Researcher: The target is a DUF3293 domain-containing protein from Ferrovibrio. Its site combines loops, strands and a little helix, and the binder is a nanobody, numbered sequentially rather than by an antibody scheme.

Target: MRGYRATTYAVTLPAKNHIDCEMLGLRLDENSPQADTFLKTVKAQSITCLNAWNPQSRVLNVTRNMAAHQRLRRDLAGYTALPHLGVPDRSTWRPEPGFAVLDLETEKAMALAQRHGQFGIVRYERGGIAELILTRLALK

Starting binder: QLQLVESGGGLVQAGGSMRLSCAASGTIINFLFGWHRQAPGKQRELVAKILPRLTFYDDSVKGRFTISRDNTKNTVYLQMNSLKVEDTAVYYCAAINLENLLAEYWGQGTQVTVSS

This is the structural model for those sequences.
Amino acid sequence: MRGYRATTYAVTLPAKNHIDCEMLGLRLDENSPQADTFLKTVKAQSITCLNAWNPQSRVLNVTRNMAAHQRLRRDLAGYTALPHLGVPDRSTWRPEPGFAVLDLETEKAMALAQRHGQFGIVRYERGGIAELILTRLALK
Amino acid sequence: QLQLVESGGGLVQAGGSMRLSCAASGTIINFLFGWHRQAPGKQRELVAKILPRLTFYDDSVKGRFTISRDNTKNTVYLQMNSLKVEDTAVYYCAAINLENLLAEYWGQGTQVTVSS
Repeated sequence: MRGYRATTYAVTLPAKNHIDCEMLGLRLDENSPQADTFLKTVKAQSITCLNAWNPQSRVLNVTRNMAAHQRLRRDLAGYTALPHLGVPDRSTWRPEPGFAVLDLETEKAMALAQRHGQFGIVRYERGGIAELILTRLALK
Repeated sequence: QLQLVESGGGLVQAGGSMRLSCAASGTIINFLFGWHRQAPGKQRELVAKILPRLTFYDDSVKGRFTISRDNTKNTVYLQMNSLKVEDTAVYYCAAINLENLLAEYWGQGTQVTVSS
């Protein structure tokens, strides 16, 4: 669980110009005025970061991880899902991609994370802080 | 499809500075870039990486190295200060397309030699 606190949860926002890429970063137990402004602008209440990469923290090759990533994308049909990267403070080359999903219900997020062998999700509600919610896999 | 060419390597005395450049053949706005290095007999290791707005460094180079990007020139830089003999390596520029994570590109490398 220490690795989750040593990670920036990056979310790619829609670009406003052709030169710059807009991106916000969430840190556990911190508020994010940038996230609050974005959520207010798009009239959403929460962002939930989840992924399917390296299930159960077992390193897989990129092809297998991309297959899991695409399965998660299909599971999120019907939601607004933005690109997400988990970026550990310690440098690792390959990013762990995922989705930052607007207004995803916590129960569904937990079910998806469990299905994809993930130990937790990161949830930010407008006006709050970024919180880690552990799955059953992490609590065993 | 993306070609990367490193430049700026060479010989430098310990305590000195050097700037590496990585010129890309196309737009870089949606790419993750990294500088890696490989010393003789060692495995290649990530030194620094840069997302569009975020930078990350290996602990061994924090405070001495700075990665940066210029999207208008399609170029990524590594400024290396307070160089140590342990920094001697071939330095490689690499990129991953954030819109297609299977698309990964590598440069040919540039030698950096730090003498005491």

Modeller: The structures and outcomes here are computed rather than measured, so read every effect on binding as a prediction.

Researcher: Binder Asp58 grazes target Ser91, Ala94 rests against target Trp93, and Glu104 hydrogen-bonds to that tryptophan and forms a salt bridge with target Arg94. What do D58T, A94F and E104D do?

Modeller: They are predicted to be very damaging, leaving no reliable pose. Phenylalanine may crowd the tryptophan, and the shorter aspartate may fall short of its partners.

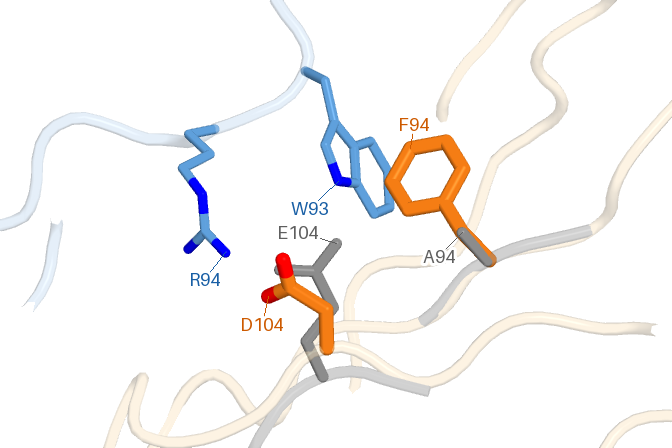
E104D and A94F near target Trp93 and Arg94, with old side chains gray, new ones orange and target residues blue. Each close-up shows one of several predicted models, with close polar atoms joined by dashes; some don't hold up in repeat predictions, and the text doesn't count them.

Researcher: What about I29V, L32M, P52A and I96R? Binder Ile29 touches target Ile19 and Asp20; Leu32, target Trp93 and Pro95; Pro52, target Cys21 and Met23; and Ile96, target Trp93 and Arg94.

Modeller: This variant is predicted to be harmful. Binder Arg96 trades target Arg94 for Pro95, perhaps through charge repulsion, and other binder residues lose contacts with target Met23, Met66 and Leu85.

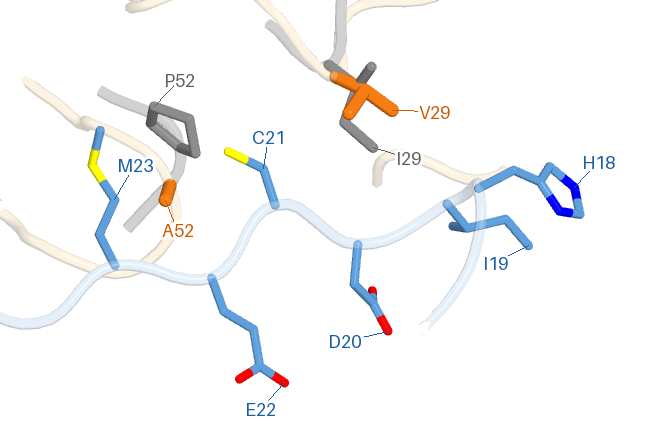
I29V and P52A beside target His18 through Met23.

Researcher: And F33W, G34F, K49Q and A94M? Binder Phe33 and Gly34 skim target Trp93, Ala94 packs against it, and Lys49 hydrogen-bonds to target Thr92's backbone.

Modeller: The set is predicted to be very harmful, and no dependable complex emerges. Three enlarged side chains may leave the tryptophan no room.

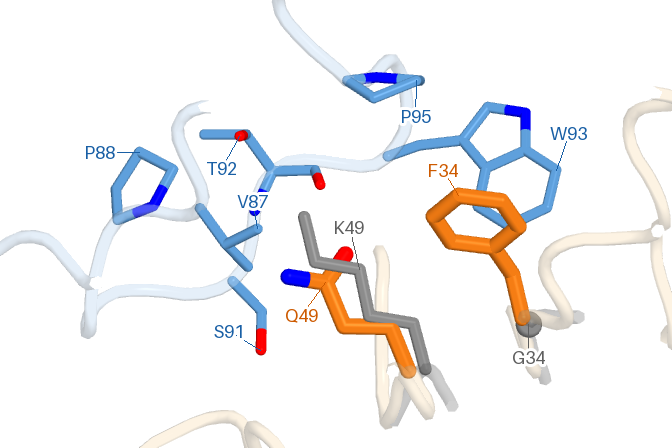
K49Q and G34F near target Thr92 and Trp93.

Researcher: Binder Leu32 meets target Trp93 and Pro95, Arg53 meets target Met23, and Glu104 holds target Trp93 and Arg94. How do L32F, R53Y and E104W fare?

Modeller: They are predicted to be severely damaging. The pose is uncertain, but tryptophan cannot replace glutamate's salt bridge, and the added rings may clash.

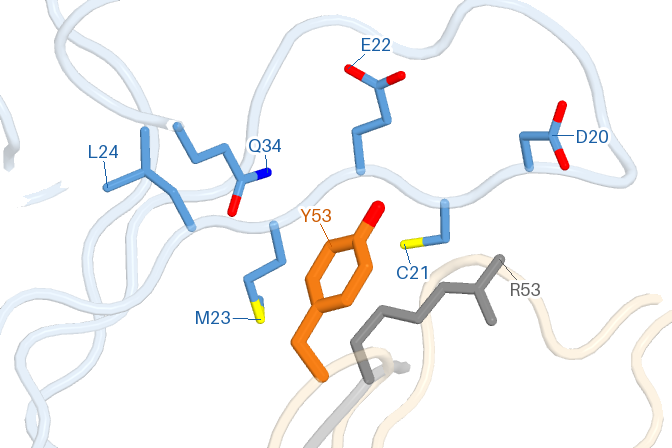
R53Y near target Glu22 and Met23.

Researcher: Consider P52S, I96L, L101F and L102A. Binder Pro52 touches target Cys21 and Met23. In CDR3, Ile96 touches target Trp93 and Arg94; Leu101, target Met66 and Pro97; and Leu102, target Val62 and Met66.

Modeller: Together they are predicted to be helpful, replacing the start as the running best. Binder Ser52 hydrogen-bonds to target Cys21's backbone, and Leu96 adds target Pro95. Phe101 lies against target Trp53, Leu85 and Pro97, its backbone bonding to target Arg94, while Ala102 hardly reaches the helix. The new bonds and aromatic packing plausibly outweigh lost contacts, though no single swap can take credit.

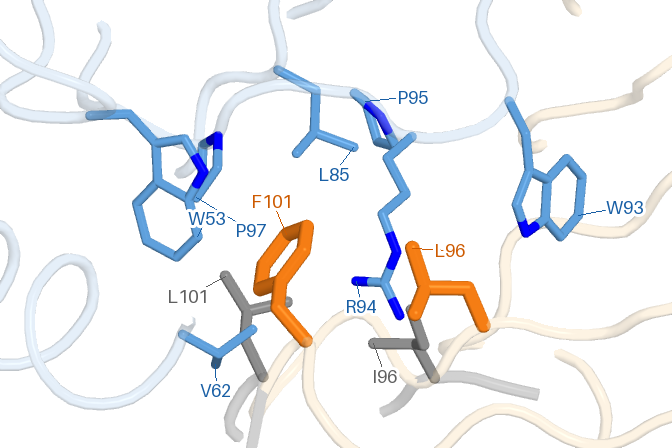
L101F and I96L among target Trp53, Leu85, Trp93 and Pro97.

Researcher: What of L54Y, F56H and A95V? Binder Leu54 brushes the target around Met23, Phe56 covers target Thr8, Val87 and Asp89, and Ala95 grazes target Trp93.

Modeller: These are predicted to be very harmful, with no trustworthy pose. Polar histidine may suit target Val87 less well than phenylalanine does.

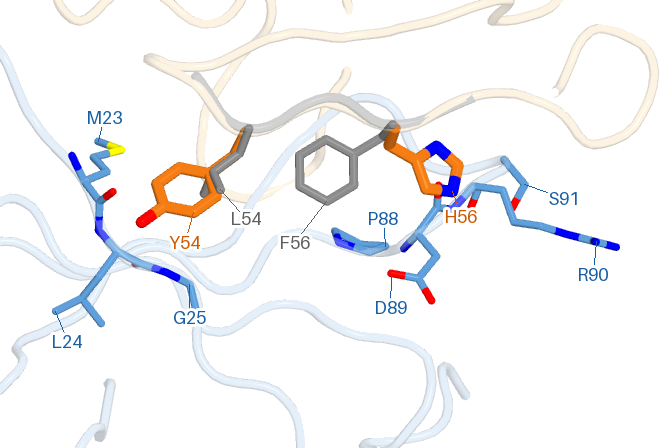
L54Y and F56H near target Met23 and Asp89.

Researcher: And K49L, S52E and F56L? Binder Lys49 bonds to the target backbone at Pro88 and Thr92, Ser52 does so at Cys21, and Phe56 covers target Val87.

Modeller: The trio is predicted to be highly damaging, and its placement is unresolved. Leucine cannot make lysine's side-chain hydrogen bonds, and glutamate cannot donate serine's, which may explain it.

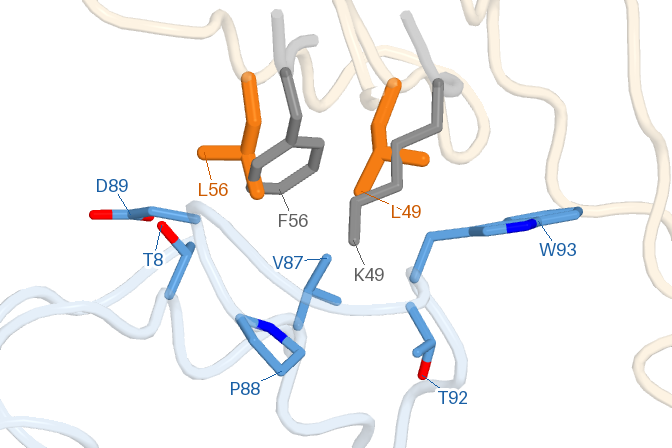
K49L and F56L near target Val87, Pro88 and Thr92.

Researcher: Binder Ile29 contacts target Ile19, while Phe33 and Leu54 only skim the target. What follows from I29Y, F33W and L54H?

Modeller: They are predicted to be harmful. Tyr29 spans target His18 to Asp20 and His54 reaches target Thr8, but binder Ser52 loses its hydrogen bond and Phe101 loses target Trp53. Extra bulk may shift the binder off more useful contacts.

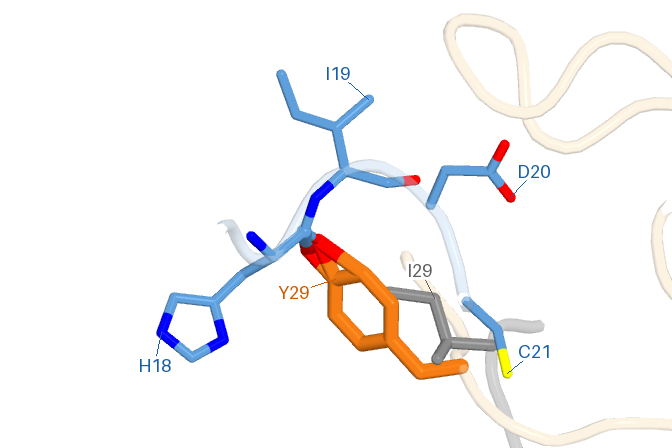
I29Y beside target His18, Ile19 and Asp20.

Researcher: How about R53K, L96I and F101P? Binder Arg53 has no stable partner, Leu96 lines target Trp93 to Pro95, and Phe101 covers target Trp53, Leu85 and Pro97.

Modeller: This combination is predicted to be damaging. Ile96 loses target Pro95. Pro101 keeps the backbone bond but exchanges target Trp53 and Leu85 for Met66, suggesting that its small ring fills this hydrophobic patch poorly.

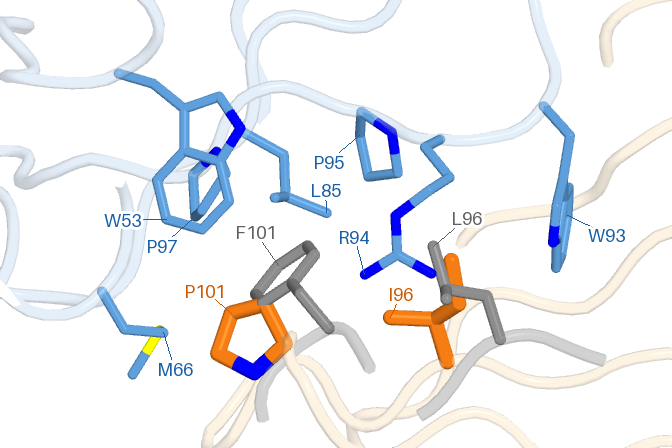
F101P and L96I near target Trp53, Met66, Leu85 and Pro95.

Researcher: And F33V, L51I, R53K and A102D? Binder Leu51 sits on target Met23 and Leu85; the other three make little or no contact.

Modeller: They are predicted to be tolerated, with essentially no change, so the running best stays. Ile51 adds target Val87 and Asp102 meets target Val62, but binder Glu104 loses its bond to target Trp93. Gains and losses may cancel.

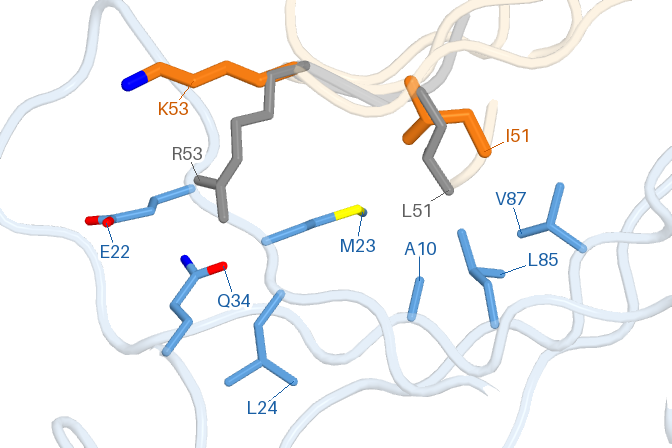
L51I and R53K near target Met23, Leu85 and Val87.

Researcher: In the binder's CDR1, Asn30 has no steady partner, Leu32 touches target Trp93 and Pro95, and Phe33 grazes that tryptophan. What do N30R, L32M and F33V do?

Modeller: They are predicted to be advantageous and are carried forward. Their own contacts hardly change, but binder Lys49's bond moves from target Pro88 to Trp93's backbone and Asp58 bonds to target Ser91, although Asp59 loses a salt bridge with target Arg90. A subtle repositioning may be responsible. L32M and F33V each appear in an earlier variant that brings no gain, so the credit is unclear.

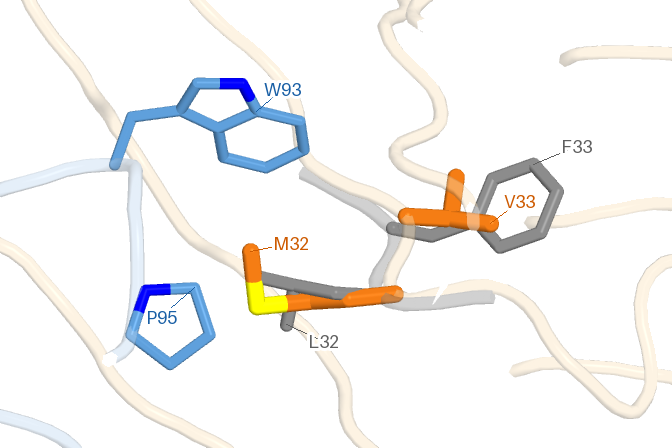
L32M and F33V beside target Trp93 and Pro95.

Researcher: What about G34L, S52M, F56V and L98Y? Binder Gly34 skims target Trp93, Ser52 bonds to target Cys21, Phe56 covers target Thr8 and Val87, and Leu98 touches target Leu85.

Modeller: That variant is predicted to be very damaging and lacks a credible pose. Possible causes include the lost hydroxyl, thinner packing on the strands and crowding of the tryptophan.

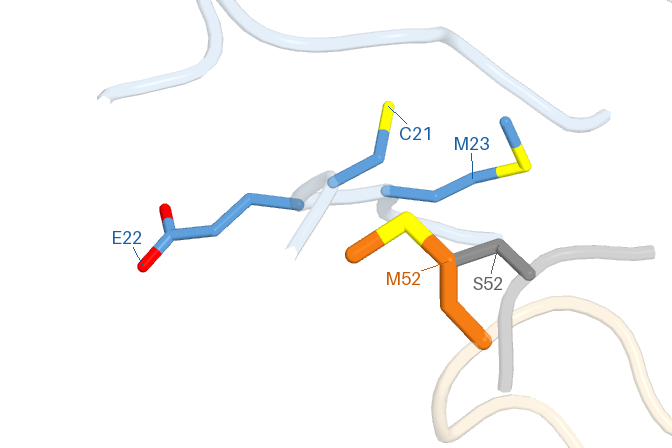
S52M beside target Cys21, Glu22 and Met23.

Researcher: And M32D, Y57F and D58E? Binder Met32 lies against target Trp93 and Pro95, Tyr57 brushes target Asp89, and Asp58 bonds to target Ser91.

Modeller: These swaps are predicted to be severely harmful, leaving the pose in doubt. Burying aspartate's charge against two largely nonpolar rings is probably costly.

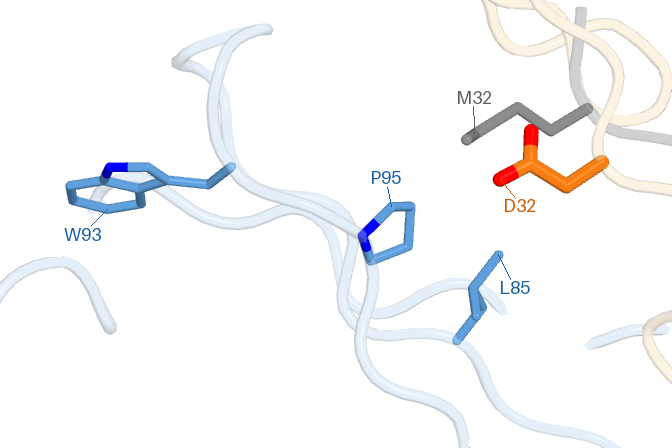
M32D near target Leu85, Trp93 and Pro95.

Researcher: Binder Lys49, Ala94 and Leu96 all press against target Trp93, and Phe56 against target Thr8 and Val87. How do K49W, F56L, A94M and L96M fare?

Modeller: They are predicted to be highly damaging, with no convincing complex. Lysine's bonds to the target backbone are probably lost as larger residues squeeze the tryptophan's space.

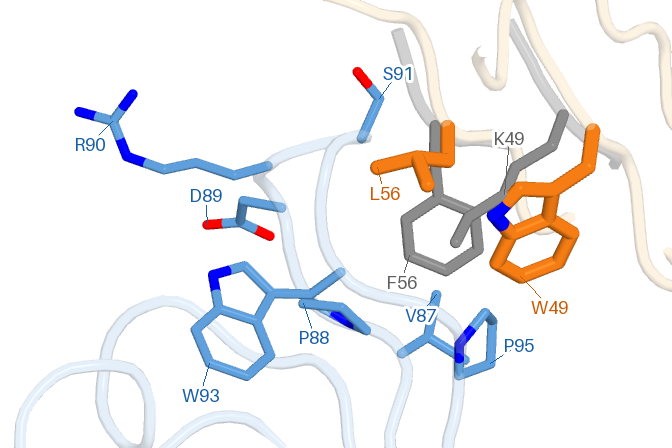
K49W and F56L near target Val87 and Trp93.

Researcher: What of I29V, F31Y and E99D? Binder Ile29 touches target Ile19, Phe31 has no lasting contact, and Glu99 grazes target Met66.

Modeller: The variant is predicted to be helpful and becomes the running best. Val29 meets target Ile19, Asp20 and Cys21, while Tyr31 and Asp99 have no steady partners. Binder Arg30 gains target Cys21, Phe101 gains target Pro95, and Leu46's backbone bonds to target Ser91. Valine may let the loops settle closer, though I29V also occurs in an earlier harmful combination.

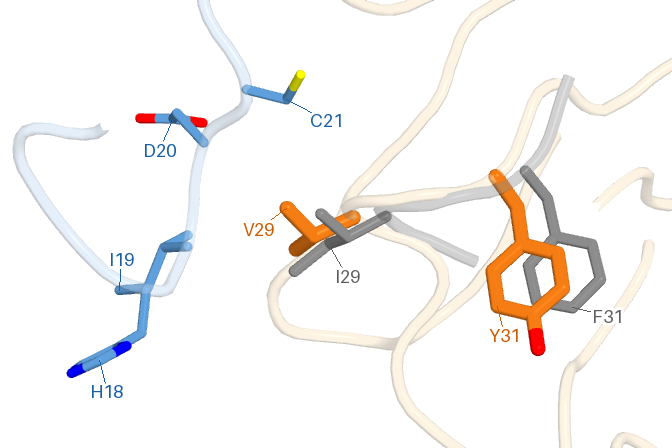
I29V and F31Y beside target His18 through Cys21.

Researcher: Which design is best overall?

Modeller: That one, predicted to be far better than the start. It carries I29V, N30R, F31Y, L32M, F33V, P52S, I96L, E99D, L101F and L102A.

Final binder: QLQLVESGGGLVQAGGSMRLSCAASGTIVRYMVGWHRQAPGKQRELVAKILSRLTFYDDSVKGRFTISRDNTKNTVYLQMNSLKVEDTAVYYCAALNLDNFAAEYWGQGTQVTVSS

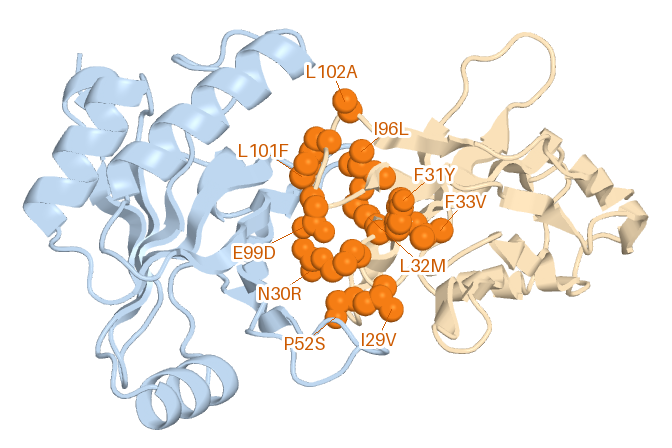
The final complex, with target pale blue, binder pale orange and side chains that differ from the start as orange spheres.

Researcher: So what does this target want from a binder?

Modeller: The swaps come in groups, so lessons about single positions are inferences. The predictions favor a snug pocket for target Trp93, lined by binder Met32, His36, Leu46, Leu96 and a small Ala94. Around it they favor polar partners: Lys49 for the target loop's backbone, Asp58 for target Ser91, and Glu104 for target Trp93 and Arg94.

They also favor aromatic Phe101 on target Trp53, Leu85 and Pro97, Phe56 on target Val87, and an aliphatic residue at binder position 51. Compact Val29 and hydrogen-bonding Ser52 suit the target loop around Cys21. They disfavor bulk at binder positions 34, 52 and 94, negative charge at 32, and replacing Lys49, Phe56 or Glu104.